# Designing a minibinder for tubulin-specific chaperone A

The target is tubulin-specific chaperone A from Pezizales, possibly a single domain of it: MPPPSALDIRTSSVVRLIKEESSYHKELASAKKSLEKMLAGEEPDEYELRQQRKVVEETKAMIPEVRTRLQTALEALKFQLELQKSPESEPAQCKEKAQKAIDDAQKLLGEALE

The starting design is a 92-residue minibinder: MSNAEAVKELTKFIKRRMKKASRLDKRGFKVILKYLKENPNASFEELKYFLYEEGYGDEDEELMAVLYYLQALANGYSPEEAEEIVEEELAR

The site on the target is mostly helical. At one end lie Met1, Pro4 and Ile9, followed by a basic stretch around Arg10, Ser13 and Arg16. Farther along, Tyr24, Met62 and Val66 form a hydrophobic patch bordered by Glu27 and Arg69. The binder meets these three regions with helix 3, an acidic loop and helix 2, respectively.

Every structure and binding change here is a computational prediction, with nothing measured in the lab. Each candidate makes substitutions in the running best, which is initially the starting design.

## Leu24→Asp + Arg27→Glu

Is Leu24→Asp + Arg27→Glu likely to strengthen binding?

Result: No, it probably weakens it greatly. The binder's Leu24 rests against target Val66 and Arg69, while its Arg27 forms a salt bridge with target Glu27. The candidate cannot be placed reliably on the target. Burying a charge and setting acid against acid could both contribute. The starting design stays.

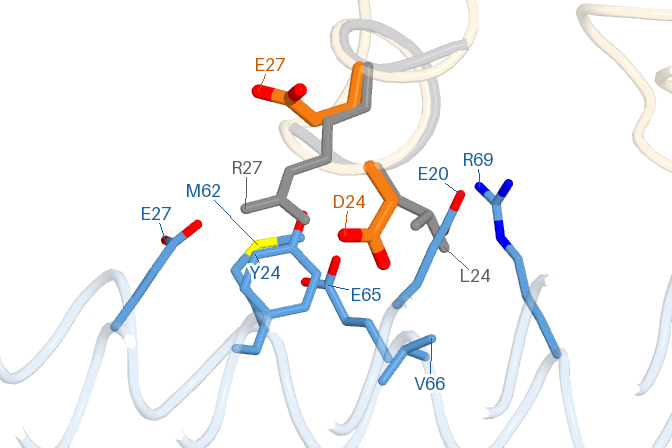
Leu24→Asp + Arg27→Glu laid onto the earlier pose, with old side chains gray, new ones orange and target residues, including Glu27, Val66 and Arg69, blue. Each close-up shows one of several predicted models, with close polar atoms joined by dashes; the description keeps to bonds found in a majority of the models.

## Met18→Leu + Met64→Gln

True or false: with Met18→Leu + Met64→Gln, predicted binding falls below that of the running best.

Result: False; it is expected to bind about as well. Neither position makes steady contact with the target before or after, and nearby contacts shift only modestly. The pair is not kept.

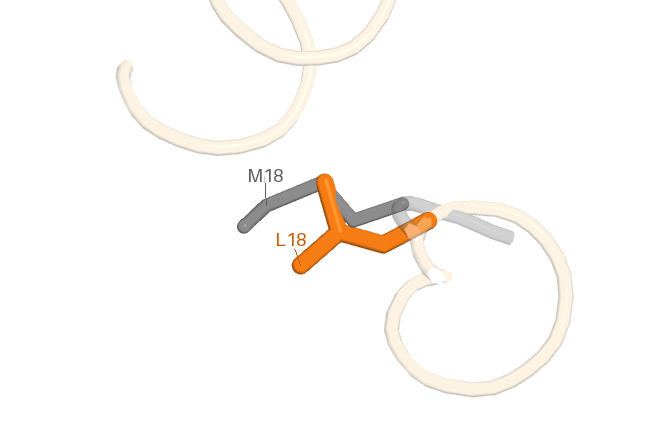
Met18→Leu, with no target residue close enough to draw.

## Glu59→Asp

Does the Glu59→Asp candidate bind more tightly or more loosely than the running best?

Result: More tightly, the prediction says. The shorter acid keeps its salt bridge to target Arg10 but gives up a hydrogen bond to target Ser13. Elsewhere, binder Leu24 gains contact with target Tyr24 and Met62, while binder Asp58 loses its bridge to Arg10. The binder may settle better onto the hydrophobic patch, though the previous candidate gains the same packing without benefit. Asp59 is carried forward.

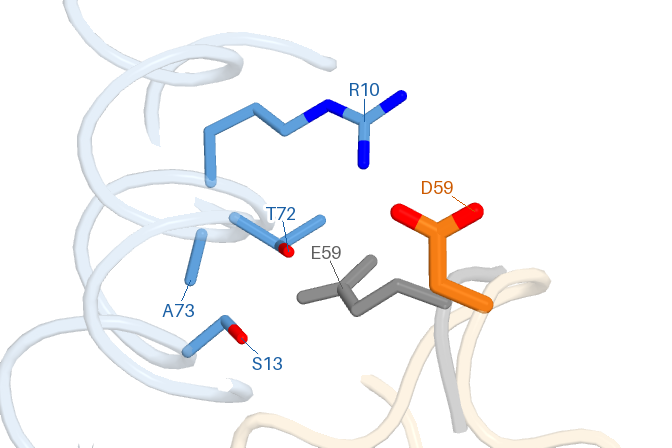
Glu59→Asp beside target Arg10 and Ser13.

## Leu24→Ala + Arg27→Gln

Is predicted binding lower or higher after Leu24→Ala + Arg27→Gln?

Result: Much lower. Binder Leu24 now spans target Tyr24, Met62, Glu65, Val66 and Arg69, a surface alanine is presumably too small to cover. Glutamine also cannot preserve the salt bridge to target Glu27. No dependable pose emerges, and the pair is dropped.

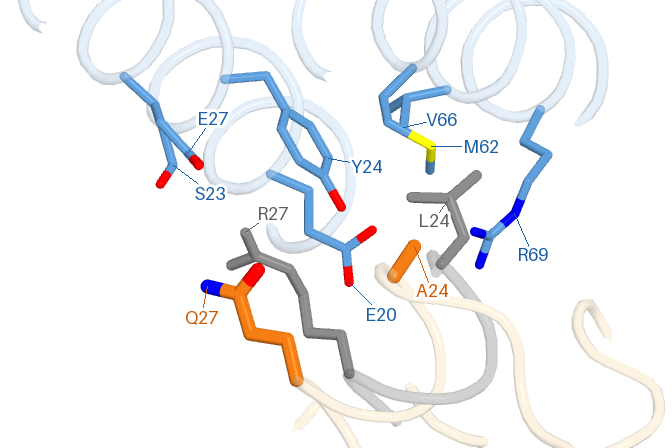
Leu24→Ala + Arg27→Gln near target Tyr24, Glu27, Met62 and Val66.

## Asp25→Ala + Tyr52→Lys

Should we expect Asp25→Ala + Tyr52→Lys to strengthen binding?

Result: No, it probably weakens it severely. In the running best, Asp25 pairs with target Arg69, and Tyr52 lies against target Pro4 and Ile9. With both replaced, the binder has no convincing placement. Either loss could be responsible, and both original residues stay.

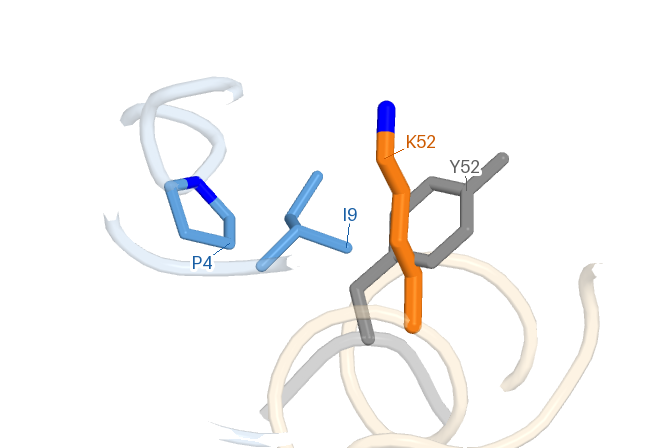
Tyr52→Lys laid onto the earlier pose, beside target Pro4 and Ile9.

## Arg23→Ala + Tyr49→Trp

True or false: with Arg23→Ala + Tyr49→Trp, the binder no longer matches the running best in predicted binding.

Result: True, it is predicted to bind less well. Alanine still touches target Met62, as arginine does, and tryptophan adds target Pro2 to tyrosine's contacts with Met1, Pro3 and Pro4. These contacts do not explain the decline. The pair is discarded.

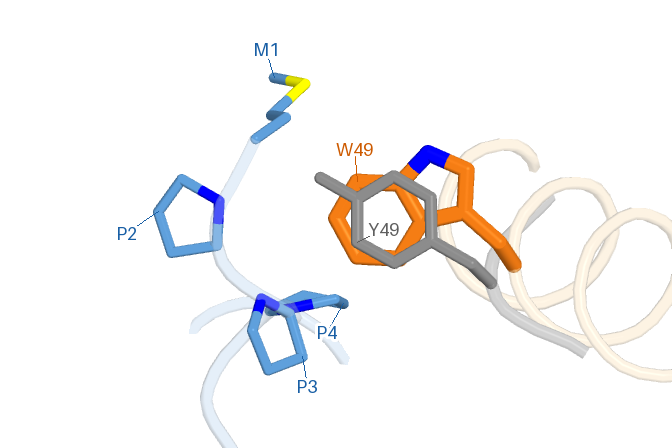
Tyr49→Trp beside target Met1, Pro2, Pro3 and Pro4.

## Leu24→Ile + Asp25→Asn

Would Leu24→Ile + Asp25→Asn make the binder hold on more tightly or more loosely?

Result: Far more tightly, as modelled. Isoleucine touches the same target residues as leucine, and asparagine replaces the salt bridge to target Arg69 with a hydrogen bond. The binder's loop contacts also change: Asp58 regains target Arg10 and adds a backbone hydrogen bond with Ser13, while Asp59 takes over target Arg16 from Asp60.

Isoleucine's branching may fit the patch better, or removing a charge may free Arg69 for the loop's acids. Neither substitution can be credited alone, and both join the running best.

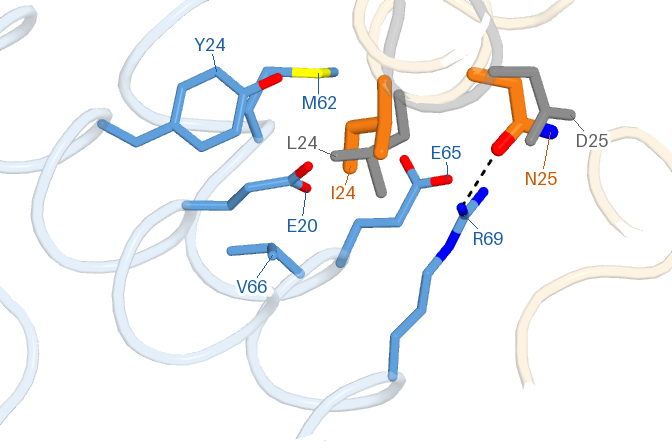
Leu24→Ile + Asp25→Asn against target Tyr24, Met62, Val66 and Arg69.

## Tyr49→Phe

Does computed binding go down or up with Tyr49→Phe?

Result: Neither; it is essentially the same. Both rings lean on target Met1, which suggests that the tyrosine hydroxyl contributes little. The binder keeps Tyr49.

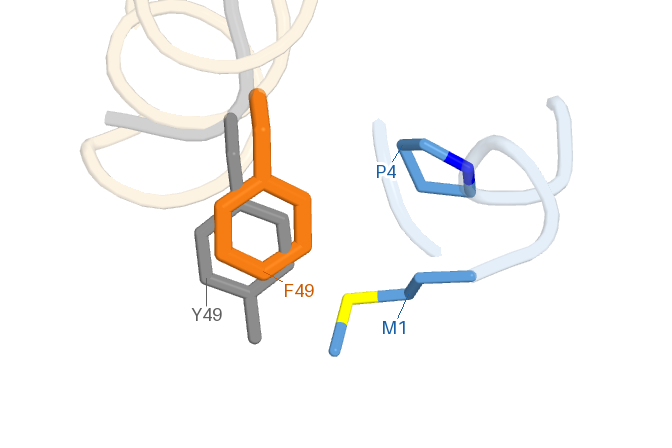
Tyr49→Phe near target Met1 and Pro4.

## Ile24→Ser

Is Ile24→Ser likely to improve binding?

Result: No, it probably weakens it sharply. Serine makes hydrogen bonds with target Glu20, Tyr24 and Arg69, but isoleucine's broad packing disappears, as does binder Asn25's bond to Arg69. This single substitution suggests that new polar contacts cannot replace hydrophobic bulk here. Ile24 stays.

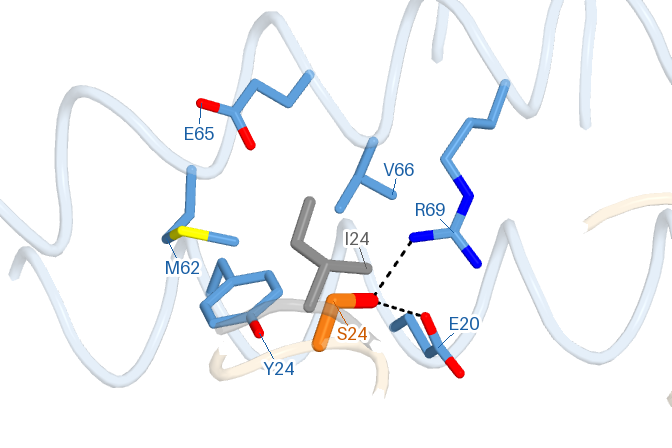
Ile24→Ser among target Glu20, Tyr24, Met62, Val66 and Arg69.

## Tyr56→Val + Asp60→Glu

True or false: Tyr56→Val + Asp60→Glu leaves predicted binding weaker than in the running best.

Result: True, and by a wide margin. Binder Tyr56 lies along target Arg16, and binder Asp60 now pairs with target Arg69. The candidate finds no trustworthy pose. Valine lacks a flat ring to lay against arginine, and glutamate may misplace the charge, but the effects cannot be separated. Neither is kept.

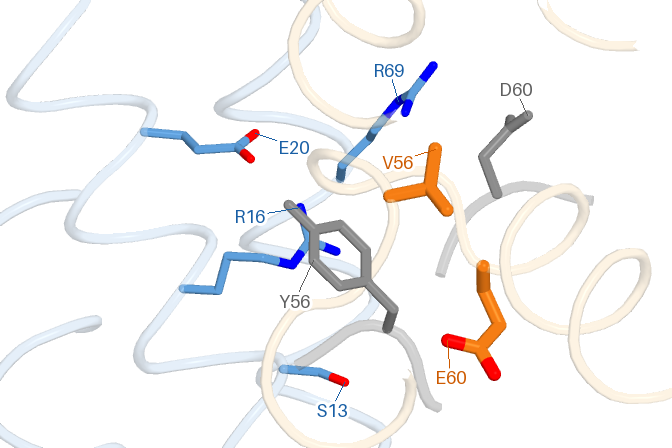
Tyr56→Val + Asp60→Glu laid onto the earlier pose, near target Arg16 and Arg69.

## Gly57→Asp + Ala74→Glu

Is binding tighter or looser with Gly57→Asp + Ala74→Glu?

Result: Much looser, according to the prediction. Binder Gly57 only grazes target Ile9 and Ser13. Aspartate there gains a salt bridge to target Arg10, but binder Asp58 loses its bonds to Arg10 and Ser13, and binder Asp59 loses target Arg16. The loop may need glycine's backbone freedom. Position 74 has no steady contact either way, although an indirect effect is possible. The running best stands.

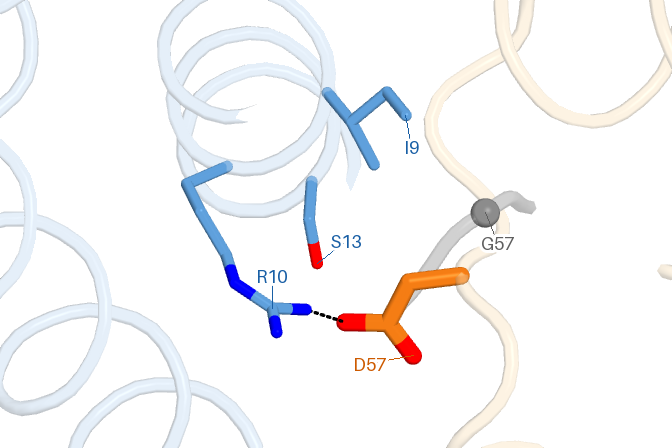
Gly57→Asp beside target Ile9, Arg10 and Ser13.

## Asn25→Glu + Asp60→Glu

Is modelled affinity lower or higher after Asn25→Glu + Asp60→Glu?

Result: Far lower. Both binder positions face target Arg69. Glu25 only brushes it, losing asparagine's hydrogen bond, and Glu60 touches it without aspartate's salt bridge. Opposite charge is apparently not enough when the side chains are too long for the geometry. The pair is rejected.

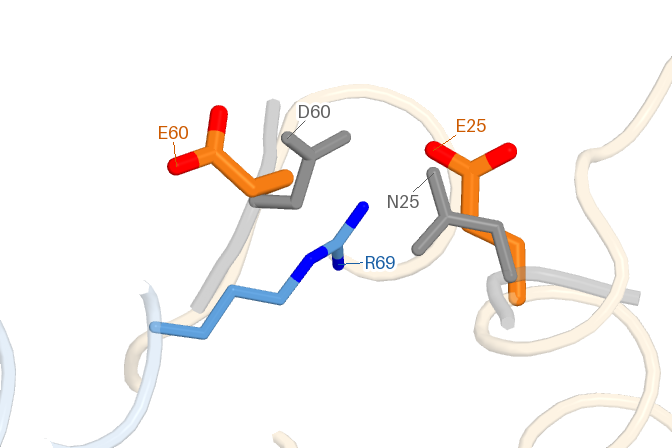
Asn25→Glu + Asp60→Glu around target Arg69.

## Arg23→Lys + Asp59→Tyr

Is stronger binding likely with Arg23→Lys + Asp59→Tyr?

Result: No, much weaker binding is predicted. Lysine keeps the contact with target Met62 and adds a salt bridge to target Glu27. Tyrosine, however, makes no lasting contact, whereas binder Asp59 bridges target Arg16 and Arg69. Losing that acid seems the likelier cause, though it is not tested alone. Neither substitution is retained.

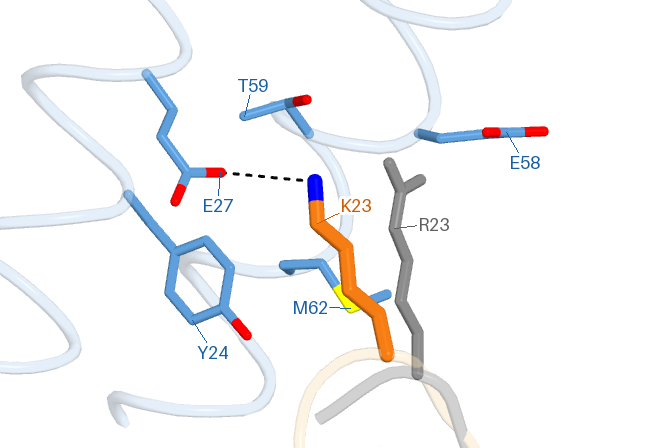
Arg23→Lys near target Glu27 and Met62.

## Phe29→Tyr

True or false: with Phe29→Tyr, the binder is expected to bind less well than the running best.

Result: False; predicted binding is about level. Neither ring steadily engages the target. Elsewhere, binder Tyr49 trades target Met1 for Pro3 and Pro4, and binder Asp59 trades target Arg16 for Arg10, with no evident net benefit. Phe29 remains.

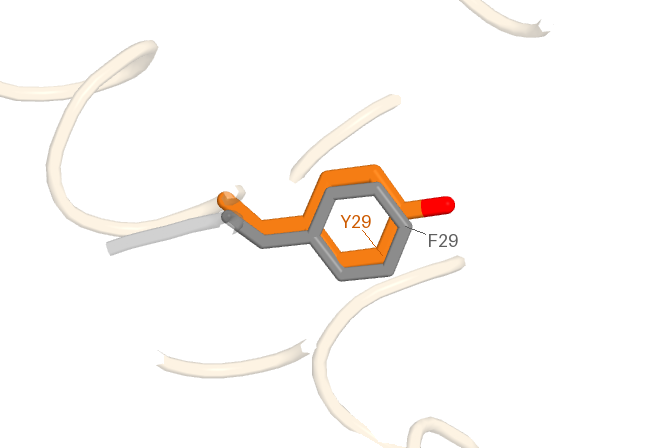
Phe29→Tyr, with no target residue near enough to show.

## Asn25→Leu

Does Asn25→Leu give a tighter or a looser complex than the running best?

Result: A much looser one, by prediction. Leucine is close to asparagine in size, but its side chain cannot hydrogen-bond to target Arg69 and makes no steady contact. Binder Asp59 also loses its bridge to that arginine. Asn25 appears to help organize the polar contacts here, and it stays.

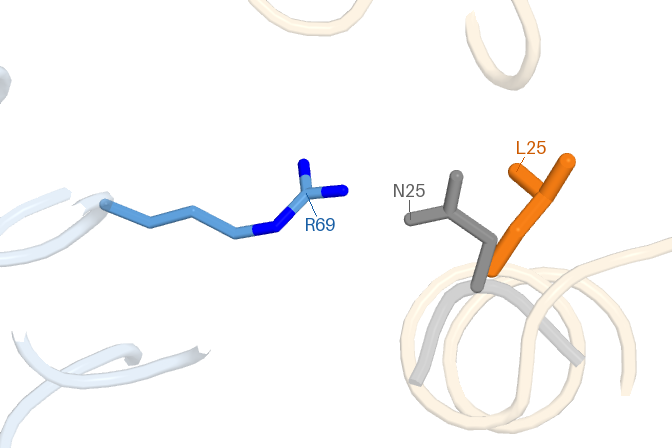
Asn25→Leu beside target Arg69.

## Glu54→Gln + Asp59→Gln

Does predicted binding fall or rise after Glu54→Gln + Asp59→Gln?

Result: It falls steeply. Binder Glu54 scarcely reaches target Arg16, while binder Asp59 pairs with both Arg16 and Arg69. With the two acids neutralized, no reliable complex is modelled. This basic surface probably needs negative charge opposite it, and the running best keeps both acids.

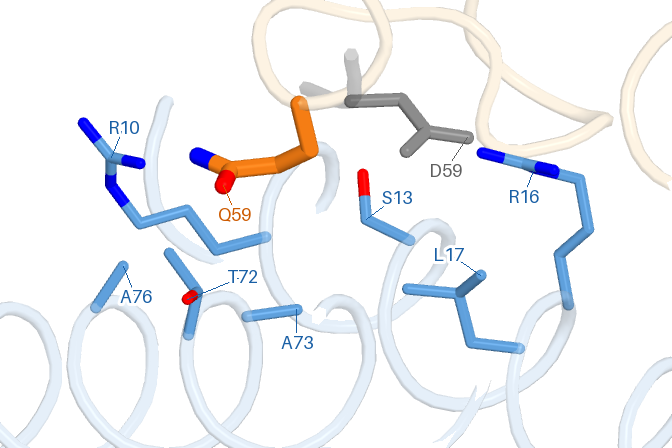
Asp59→Gln near target Arg10, Ser13 and Arg16.

## Asp58→Asn + Leu63→Asp

Is Asp58→Asn + Leu63→Asp likely to strengthen binding?

Result: Yes, likely. Binder Leu63 only skims target Arg69, whereas Asp63 forms a salt bridge from helix 4 to target Arg16. Binder Asn58 gives up aspartate's bridge to target Arg10 and hydrogen-bonds to Ser13, while binder Asp59 moves from Arg16 and Arg69 to Arg10. Each of these arginines now has its own acidic partner, which may explain the gain. Both substitutions are carried forward together.

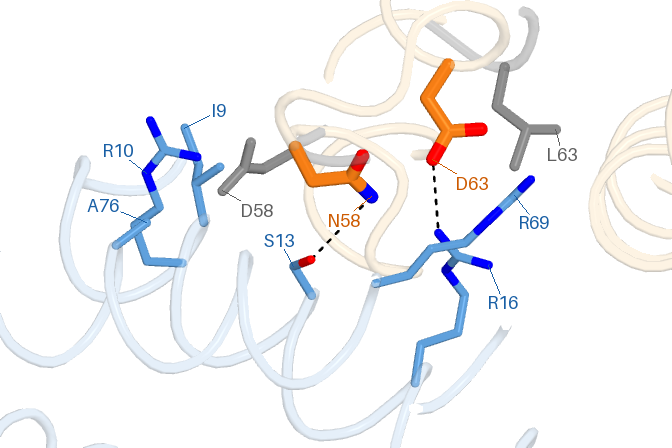
Asp58→Asn + Leu63→Asp with target Arg10, Ser13, Arg16 and Arg69.

## The overall best design

The best design carries Leu24→Ile + Asp25→Asn + Asp58→Asn + Glu59→Asp + Leu63→Asp. Its interface is modelled with confidence, and it is predicted to bind far better than the starting design.

Its sequence is: MSNAEAVKELTKFIKRRMKKASRINKRGFKVILKYLKENPNASFEELKYFLYEEGYGNDDEEDMAVLYYLQALANGYSPEEAEEIVEEELAR

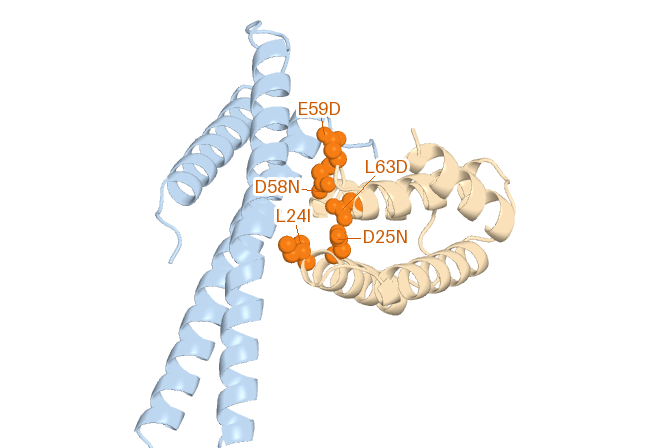
The final complex, with the target pale blue, the binder pale orange and side chains that differ from the start as orange spheres.

## What this target wants from a binder

On helix 2, the predictions favor a bulky aliphatic residue at binder position 24, covering the target's Tyr24, Met62 and Val66. Position 25 suits a short polar side chain that can bond to target Arg69. Isoleucine with asparagine is the best combination tried. In the final design, binder Arg23 and Arg27 flank them, both pairing with target Glu27.

Across the basic surface, the predictions favor well-placed aspartates: binder Asp59 for target Arg10, Asp60 for Arg69 and Asp63 for Arg16. Binder Asn58 adds a hydrogen bond to target Ser13. Aromatic rings complete the interface, with binder Tyr56 on target Arg16 and binder Tyr52 on target Pro4 and Ile9, though neither is tested alone. At binder position 49, tyrosine and phenylalanine serve about equally.

The clearest things to avoid, by prediction, are a small polar residue at binder position 24 and a hydrophobic one at 25. Paired substitutions also argue, less directly, against removing the charge at 27 or 59, lengthening Asp60 or replacing Gly57. An extra salt bridge or hydrogen bond is no guarantee of better predicted binding, so weigh each against the contacts it displaces.